# Tuning a nanobody against an HTH cro/C1-type protein

The target was an HTH cro/C1-type domain-containing protein from Roseobacteraceae, possibly just one domain of it.

Target sequence: MDLLTKEKLARRHDDSVEACAIRLRAARLMTGLSQADAAAEAGASNTALNNAERARNYPQTKVMRWLYRAHRVDFNFLLAGEFSQLPADVQSAIFAILSDMNETPATDQKSN

Starting nanobody, numbered sequentially along its chain: EVQLVESGGGLVQAGGSLRLSCVASGIAIDELRPAWYRQPPGNERDWVATIAEGRIFFADSVKGRFTVSRDNAKNTLYLQMNSLEPEDTATYYCWDNKRRIWGQGTLVTVSS

Structure prediction before any mutation:
């Protein structure tokens, strides 16, 4: 995947709540955890995580710390879309998921 | 104690197929949040696939060639690898994101 495509998918330098929600959802999907399981591990409520993924709020610090400590997704990726610092395997997973989210909006995905 | 044990690796010709198994013990397979990773010889670990929200996400390099399935009766997760290439040579690991547990790995060697 080329650099320009990665910049577009990550919404690099976009610190809006909408861009953060997209990156947060991709990071959670990378973990394979449901919103409920991820929230429990982060010490956050399911509602708080769901609101952040729906772009109602920025992610709580608890959620961001959990992604950093347990899954090596740092604050600069989540808040600003910077990605060159991500470990290679994390970057590979996140961009594959971001690409799939862009091709398959949640309202159209039914199975698999 | 929860354990993951991979098997099914071996030597295969380019264009061939293999099916890897990951047998879970101490936990039902549907309670895992599983992923497949691989580590090529002398290189860093790469992400291969993750199951999340009823979907399977694949690395770009394996998309269309690999599939993931599970058999609850055998408590086993499968990685079906088709159209194998020499670049697929690696030790393949089953991973549980929730408990952060690795299997021991199974070596796949693809000869040209």
């Amino acid at each position: 995947m080329d650099l320009l495509t990665k910049e577009k998918l990550a919404r690099r330098h976009d610190d809006s709540v909408e861009a953060c929600a997209i990156r947060l959802r991709a990071a959670r999907l990378m973990t394979g955890l449901s919103q409920a399981d991820a929230a429990a591990e982060a010490g956050a409520s399911n509602t708080a995580l769901n609101n952040a993924e729906r772009a109602r709020n920025y992610p709580q610090t608890k959620v961001m710390r959990w992604l950093y400590r347990a899954h090596r997704v740092d604050f600069n990726f989540l808040l600003a879309g910077e990605f060159s610092q991500l470990p290679a395997d994390v970057q590979s997973a996140i961009f594959a998921i971001l690409s799939d989210m862009n091709e398959t909006p949640a309202t159209d995905q039914k199975s698999n | 104690e929860v354990q993951l044990v991979e098997s099914g690796g071996g030597l295969v010709q380019a264009g061939g197929s293999l099916r890897l198994s990951c047998v879970a013990s101490g936990i039902a397979i549907d309670e895992l949040r599983p992923a497949w990773y691989r580590q090529p010889p002398g290189n860093e670990r790469d992400w291969v696939a993750t199951i999340a929200e009823g979907r399977i996400f694949f690395a770009d390099s394996v998309k269309g060639r690999f599939t993931v399935s599970r058999d609850n009766a055998k408590n086993t997760l499968y990685l079906q690898m088709n159209s194998l290439e020499p670049e697929d040579t690696a030790t393949y690991y089953c991973w549980d994101n929730k408990r952060r547990i690795w299997g021991q790995g199974t070596l796949v060697t693809v000869s040209s």

All structures and outcomes here came from computer predictions, and none was confirmed by experiment.

## The charged side chains of CDR1 and CDR2

The first mutant changed the binder's arginine 33 to glutamate, isoleucine 56 to leucine and phenylalanine 58 to leucine. Arg33, in CDR1, had lain against the target's Gly32 and Leu33 and formed a salt bridge with its Asp37. In CDR2, Ile56 had no lasting contact and Phe58 only grazed the target's Ala96. The predicted grip loosened sharply. Glu33 still reached the target's Leu33 but put a negative charge beside Asp37, so repulsion probably contributed.

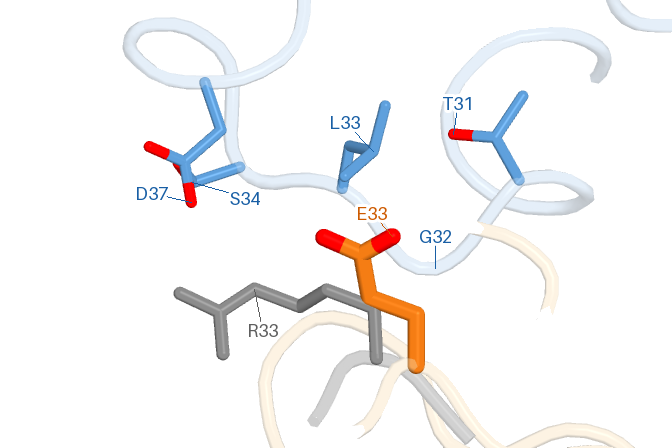
Arginine 33 to glutamate near the target's Gly32, Leu33 and Asp37, with the old side chain gray, the new one orange and target residues blue. Here and below, any dashes link polar atoms that lie close in one sampled model; only those that persist from model to model count as bonds in the text.

Next, arginine 55 went to glutamate and isoleucine 56 to tyrosine. Of the two, only Arg55 had held the target, through a salt bridge to its Asp100. This binder was expected to bind less tightly. Neither new residue found a partner, although the framework's Lys63 took up the bridge. An acid may have been unwelcome so close to the target's aspartate.

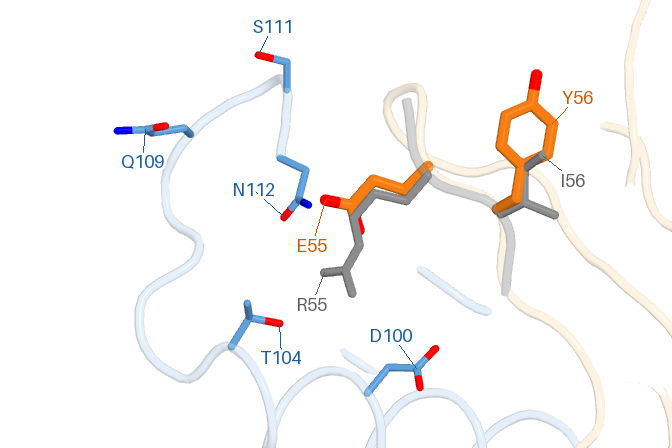
Arginine 55 to glutamate and isoleucine 56 to tyrosine, with the target's Asp100 and Thr104.

Another mutant paired arginine 55 to valine with phenylalanine 57 to leucine. Beside the Arg55 bridge, Phe57 had rested on the target's Leu29, Ile97 and Asp100. Predicted affinity fell steeply, and no reliable binding pose emerged. Giving up a charge and a broad ring together may have left too little to anchor CDR2.

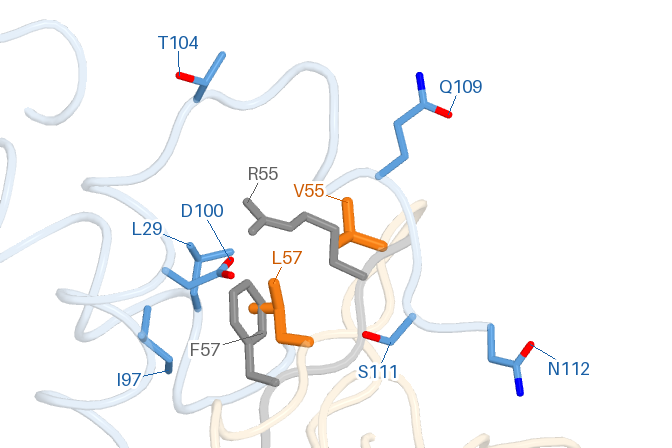
Phenylalanine 57 to leucine and arginine 55 to valine, with the target's Leu29, Ile97 and Asp100.

## The rim and the CDR2 contact patch

Alanine 28 to threonine and aspartate 30 to serine, at CDR1 positions that stood clear of the target, came with phenylalanine 58 to tyrosine, which had brushed the target's Ala96. Against the running best, still the starting design, the mutant was predicted to be about as good a binder. The new side chains stayed just as peripheral, which likely explained the indifference.

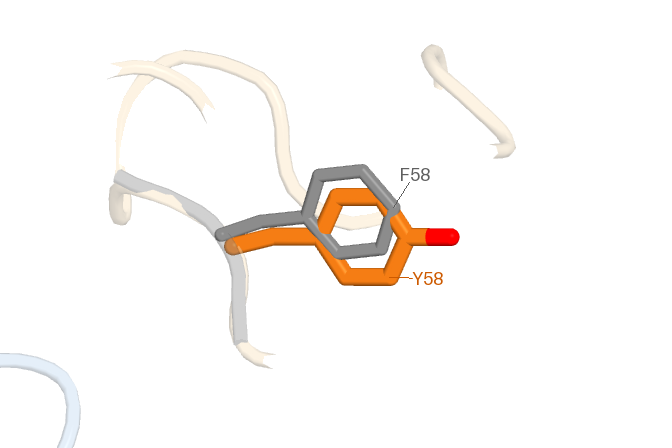
Phenylalanine 58 to tyrosine, with no target residue close enough to draw.

Within CDR2, alanine 52 became serine, glycine 54 became tyrosine and phenylalanine 57 became tyrosine. Ala52 had touched the target's Leu29 and Gly32, Gly54 had no regular partner, and Phe57 had covered Leu29, Ile97 and Asp100. In the prediction, the set neither helped nor hurt binding.

Tyr57 kept the ring's contacts, Tyr54 reached the target's Lys110, and the binder's Thr50 hydrogen-bonded to the backbone of the target's Met30. However, Ser52 let go of Leu29, and the binder's Glu53 lost both that leucine and its bridges to the target's Arg25 and Arg28. Gains and losses may have cancelled.

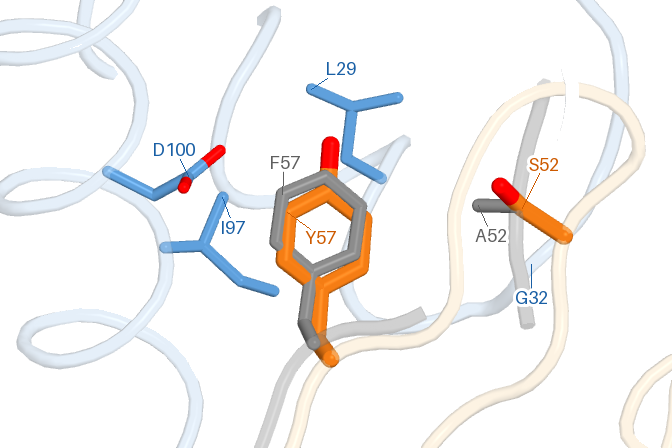
Phenylalanine 57 to tyrosine and alanine 52 to serine, with the target's Leu29, Gly32, Ile97 and Asp100.

## Around the target's Gly32 and Asp37

One mutant touched every CDR, with arginine 33 to lysine, isoleucine 51 to leucine and asparagine 97 to arginine. Arg33 had bridged to the target's Asp37, Ile51 had skimmed its Gly32, and Asn97 in CDR3 had nestled against its Thr31, hydrogen-bonding to the backbone. The modelled grip weakened greatly, leaving no trustworthy pose. A long arginine might not have fitted where asparagine met the backbone, but the changes could not be judged separately.

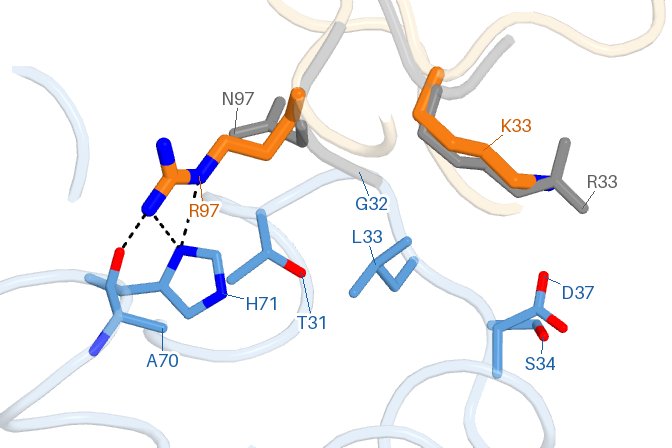
Asparagine 97 to arginine and arginine 33 to lysine, with the target's Thr31, Gly32, Leu33 and Asp37.

Arginine 33 to threonine and arginine 55 to leucine replaced the partners of the target's Asp37 and Asp100. The binder was expected to bind about as tightly as before. Thr33 still lay on the target's Gly32 and Leu33, while Leu55 made no steady contact. The binder's Lys63 stepped in at Asp100, and its Lys98 already served Asp37, so nearby lysines may have covered for both arginines.

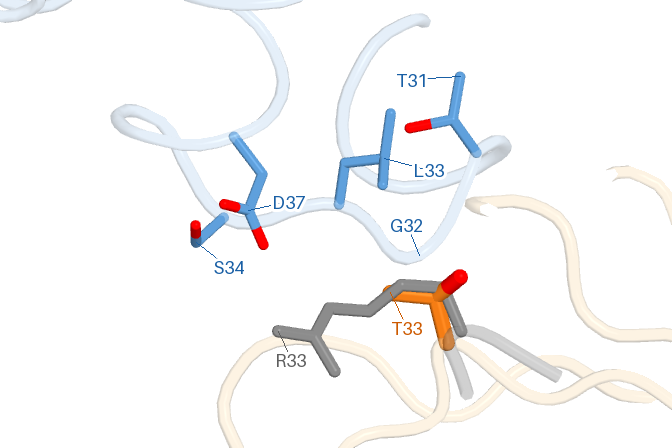
Arginine 33 to threonine, with the target's Gly32, Leu33 and Asp37.

## Position 57 and its CDR2 neighbours

Phenylalanine 57 to tyrosine was then made alone, adding a hydroxyl to the ring that sat on the target's Leu29, Ile97 and Asp100. Predicted affinity improved, and this mutant became the running best. Tyr57 stayed on Ile97 and Asp100 but left Leu29. No new hydrogen bond appeared, so the contacts did not explain the gain.

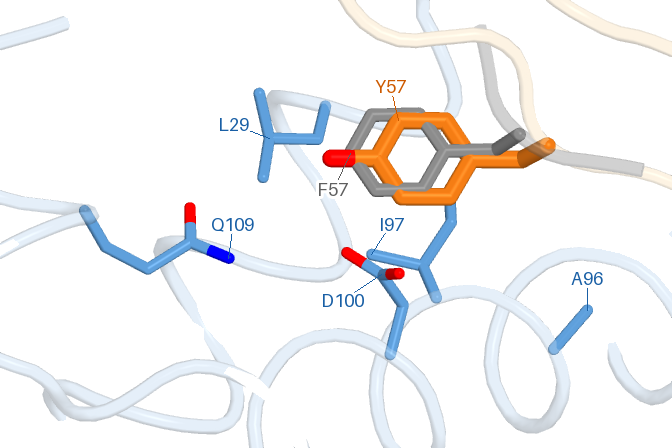
Phenylalanine 57 to tyrosine, with the target's Leu29, Ala96, Ile97 and Asp100.

On that background came threonine 50 to histidine, glutamate 53 to glycine and arginine 55 to threonine. Thr50 had lightly touched the target's Leu29, Met30 and Gly32. Glu53 had lain on Leu29 and bridged to Arg25 and Arg28, and Arg55 had met Asp100 and Thr104. Against the running best, this was predicted to be a far poorer binder, with no dependable pose. Removing charge pairs while adding bulk at position 50 was plausibly too much for the loop.

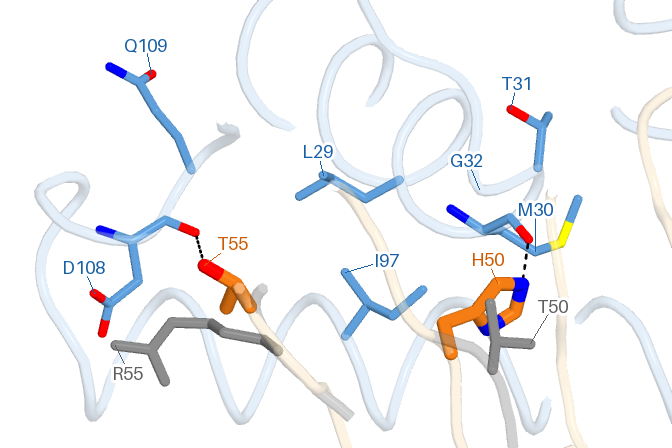
Threonine 50 to histidine and arginine 55 to threonine, with the target's Leu29, Met30, Gly32 and Ile97.

## CDR3 and the target's acidic side chains

The following mutant took arginine 33 to leucine, arginine 55 to isoleucine and lysine 98 to arginine. Arg33 and Lys98 had both touched the target's Leu33 and bridged to its Asp37, while Arg55 had paired with its Asp100. The changes hurt computed binding. Leu33 of the binder kept the old packing, Ile55 found no partner, and Arg98 turned to the target's Glu41. The binder's Asp46 gained a hydrogen bond to the target's Ser92, but Asp37 now had neither of its positive partners, a likely cost.

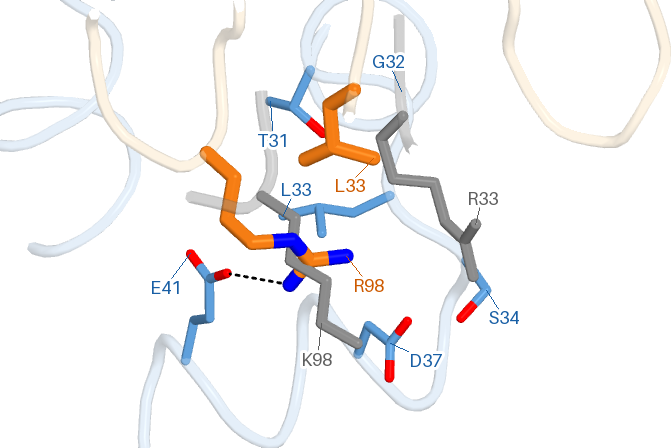
Arginine 33 to leucine and lysine 98 to arginine, with the target's Leu33, Asp37 and Glu41.

Alanine 59 to asparagine was combined with arginine 100 to lysine. Ala59 had just reached the target's Ser92, and Arg100 in CDR3 had hydrogen-bonded to the backbone of its Ala70. The predicted grip tightened, and both changes joined Tyr57 in the running best. Asn59 remained marginal, whereas Lys100 formed a salt bridge with the target's Glu41. That bridge was the most visible explanation, although neither change was tested alone.

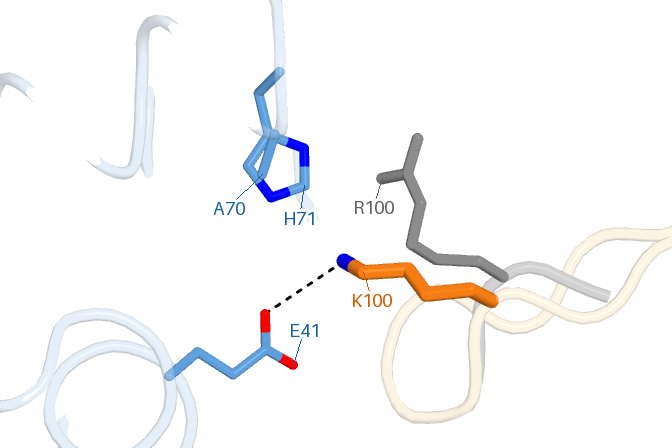
Arginine 100 to lysine, with the target's Glu41, Ala70 and His71.

## From the target's Arg28 to its Ile97

Isoleucine 51 to glutamine, glutamate 53 to glutamine and phenylalanine 58 to lysine came next. Ile51 and Phe58 had only grazed the target, while Glu53 had rested on its Leu29 and paired with its Arg25 and Arg28. The binder was expected to bind much less tightly. Gln53 moved to the target's Ser34 and Asn112 and hydrogen-bonded to the Gly32 backbone, and the other two stayed marginal. Despite fresh contacts elsewhere, a neutral amide was probably a poor substitute for an acid facing arginines.

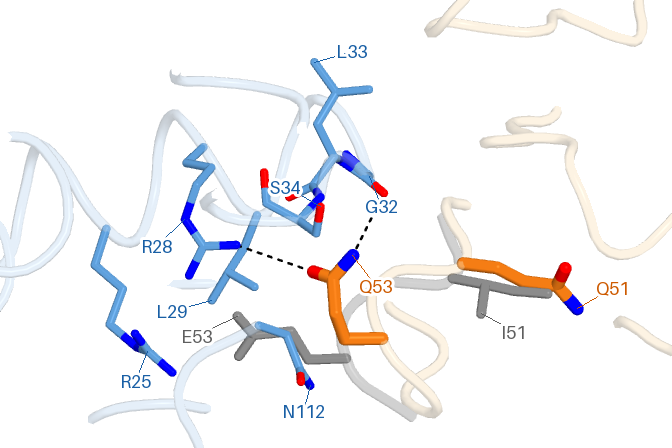
Glutamate 53 to glutamine and isoleucine 51 to glutamine, with the target's Arg25, Arg28, Gly32 and Ser34.

Arginine 33 to lysine was then paired with tyrosine 57 to leucine. Arg33 had contacted the target's Gly32, Leu33 and Asp37, and Tyr57 its Ile97 and Asp100. Modelled affinity dropped a long way. The pose shifted and Lys33 lost Gly32, though it kept the salt bridge. Leu57 reached the same residues as tyrosine had, but perhaps covered them less well than a flat ring.

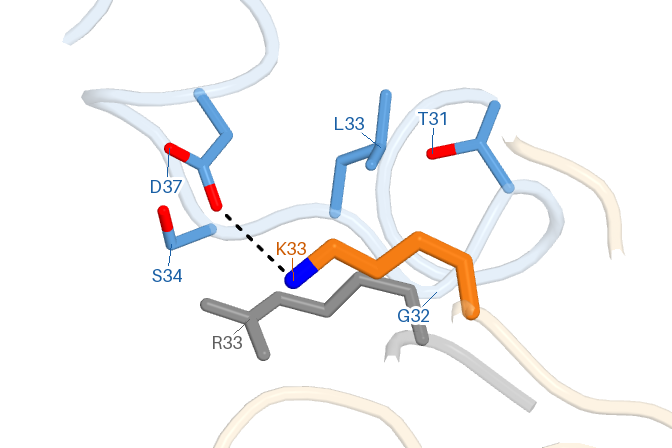
Arginine 33 to lysine, with the target's Gly32, Leu33 and Asp37.

A conservative set changed arginine 55 to lysine, tyrosine 57 to phenylalanine and lysine 100 to arginine. The old residues had bridged to the target's Asp100, covered its Ile97 and Asp100, and bridged to its Glu41, respectively. The result was predicted to be roughly level with the running best. Lys55 and Phe57 preserved their predecessors' contacts, while Arg100 only brushed Glu41 and Ala70. Added packing by the binder's Tyr37 and Lys98 may have offset the lost bridge.

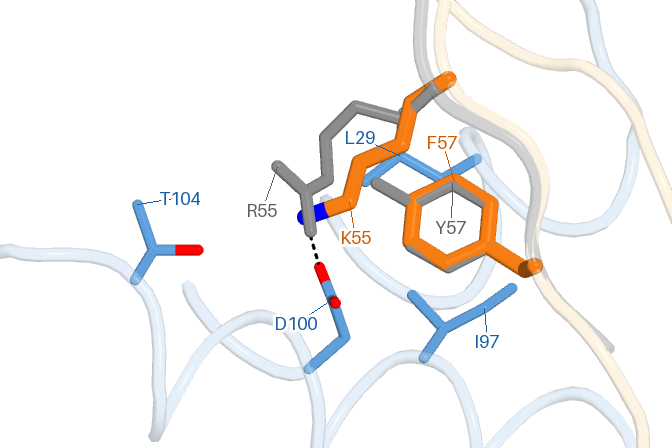
Tyrosine 57 to phenylalanine and arginine 55 to lysine, with the target's Leu29, Ile97 and Asp100.

Another mutant carried arginine 33 to lysine, arginine 55 to threonine and tyrosine 57 to asparagine. These positions had held the target's Asp37, Asp100 and Ile97. The combination badly hurt predicted binding, and no convincing pose was found. As with the earlier valine and leucine pair, CDR2 had lost a charge and a ring at once, which may have unseated it.

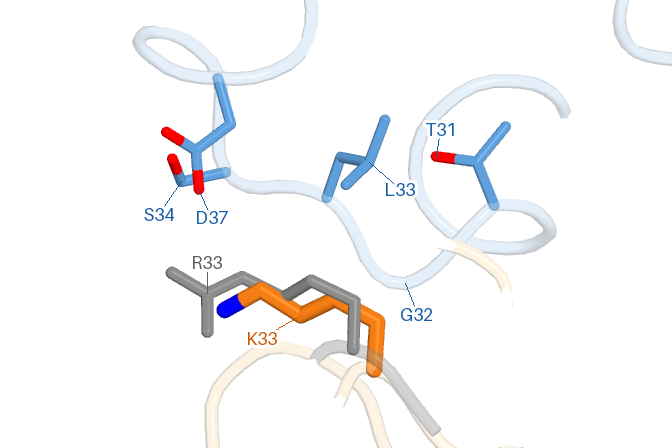
Arginine 33 to lysine, with the target's Thr31, Gly32, Leu33 and Asp37.

Tyrosine 57 to asparagine was also made by itself, replacing the ring over the target's Ile97 and Asp100. The computed grip loosened greatly. Asn57 still touched Ile97 and even hydrogen-bonded to Asp100, but the binder's Ala52 came off the target's Leu29. This single change suggested that a large aromatic surface was worth much more here than a hydrogen bond.

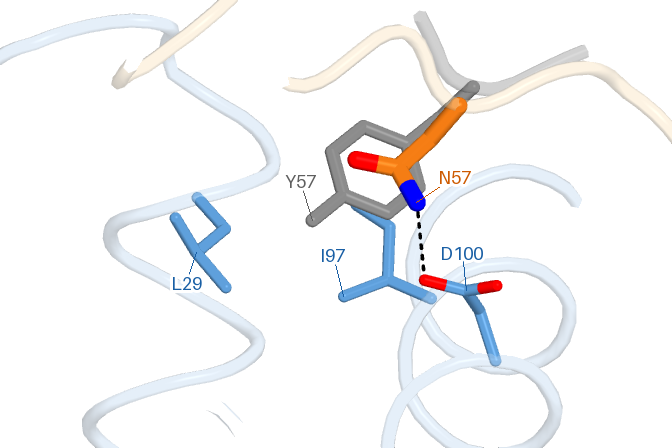
Tyrosine 57 to asparagine, with the target's Leu29, Ile97 and Asp100.

## The patch around the target's Leu29

Alanine 52 to valine, glutamate 53 to aspartate and tyrosine 57 to phenylalanine were tried together. Ala52 and Glu53 had both touched the target's Leu29, with Glu53 also bridging to Arg25 and Arg28, while Tyr57 had lain on Ile97 and Asp100. This binder was expected to bind more tightly, and it became the running best.

In a shifted pose, Val52 spread across the target's Leu29, Gly32 and Leu33. Asp53 kept Leu29 and the Arg28 bridge, and Phe57 added Leu29 to the ring's contacts. The binder's Lys63 paired with the target's Asp100, though its Asn97 lost the backbone hydrogen bond. Fuller hydrophobic packing around Leu29 was a plausible reason, but no change could take the credit alone.

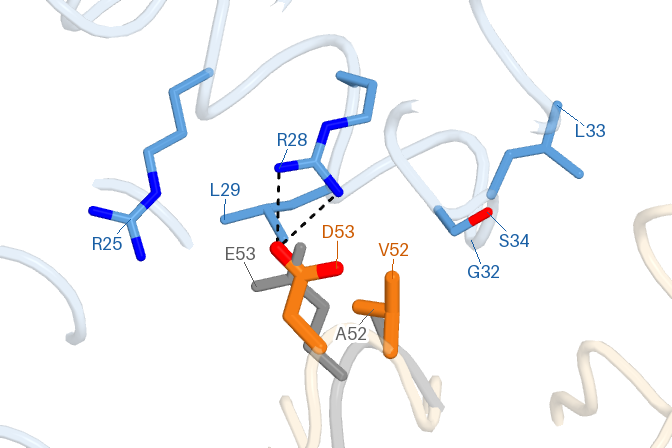
Glutamate 53 to aspartate and alanine 52 to valine, with the target's Arg25, Arg28, Leu29, Gly32 and Leu33.

From there, threonine 50 went to methionine, aspartate 53 to leucine and phenylalanine 58 to histidine. Thr50 had skimmed the target's Leu29 and Gly32, Asp53 had held its Arg28 and Leu29, and Phe58 had grazed its Ala96. Predicted affinity was greatly reduced, and the pose became uncertain. Leucine could not pair with Arg28, and methionine may have crowded the interface.

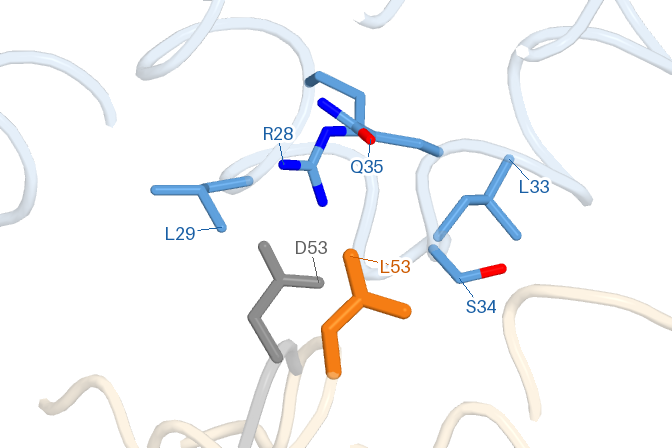
Aspartate 53 to leucine, laid onto the earlier design's pose, with the target's Arg28, Leu29 and Leu33.

Threonine 50 to methionine was also combined with valine 52 to methionine. Thr50 had sat just within reach of the target's Leu29 and Gly32, and Val52 had pressed on both and on Leu33. Against the running best, the mutant was predicted to be a much poorer binder, again without a credible pose. These long side chains probably needed more room than the patch offered.

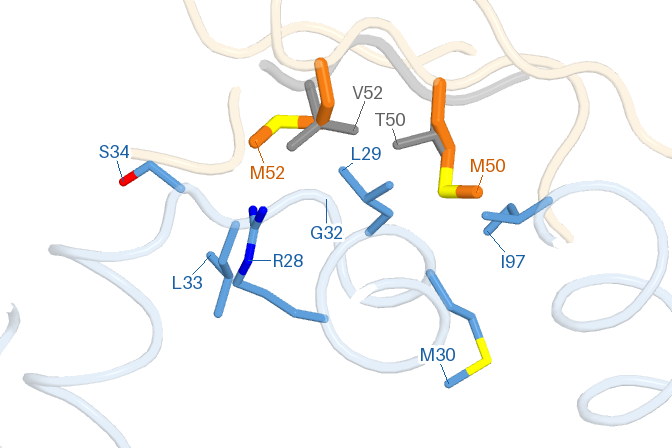
Valine 52 to methionine and threonine 50 to methionine, with the target's Leu29, Met30, Gly32 and Leu33.

## What this target wants

The best design overall came from the mutant that introduced Val52 and Asp53. It also carried Asn59 and Lys100, and position 57 had returned to phenylalanine. It was predicted to bind far better than the start, with a confidently modelled interface.

Final sequence: EVQLVESGGGLVQAGGSLRLSCVASGIAIDELRPAWYRQPPGNERDWVATIVDGRIFFNDSVKGRFTVSRDNAKNTLYLQMNSLEPEDTATYYCWDNKRKIWGQGTLVTVSS

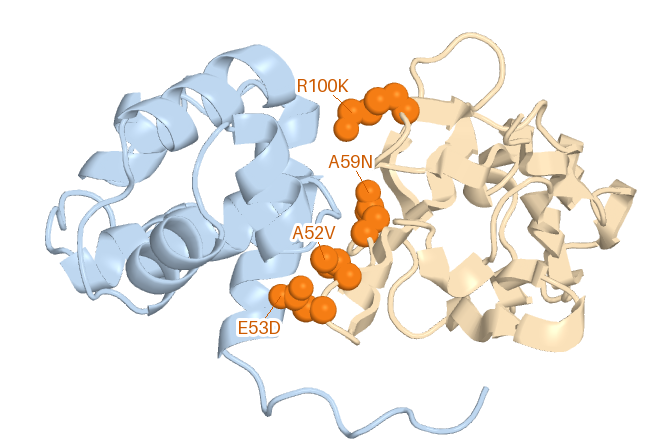
The final complex, with the target pale blue, the binder pale orange and side chains that differ from the start as orange spheres.

The predictions favored a hydrophobic centre in CDR2. That meant a compact side chain such as valine at binder position 52, on the target's Leu29, Gly32 and Leu33, and phenylalanine or tyrosine at 57, over its Ile97 and Asp100. The framework's Trp47 rested on the target's Ala93 and Ala96, and CDR3's Asn97 on its Thr31 and Gly32.

Around that centre they favored matched charges: an acid at binder position 53 for the target's Arg28, Arg33 and Lys98 for its Asp37, Lys100 for its Glu41, and Lys63 or Arg55 for its Asp100. The arginines at 33 and 55 appeared replaceable when lysines could cover for them.

The clearest thing to avoid was losing the ring at 57. Mutants with an acid at 33 or 55, no acid at 53, a bulky residue at 50 or methionine at 52 were also predicted to bind worse, though each of those changes came alongside others.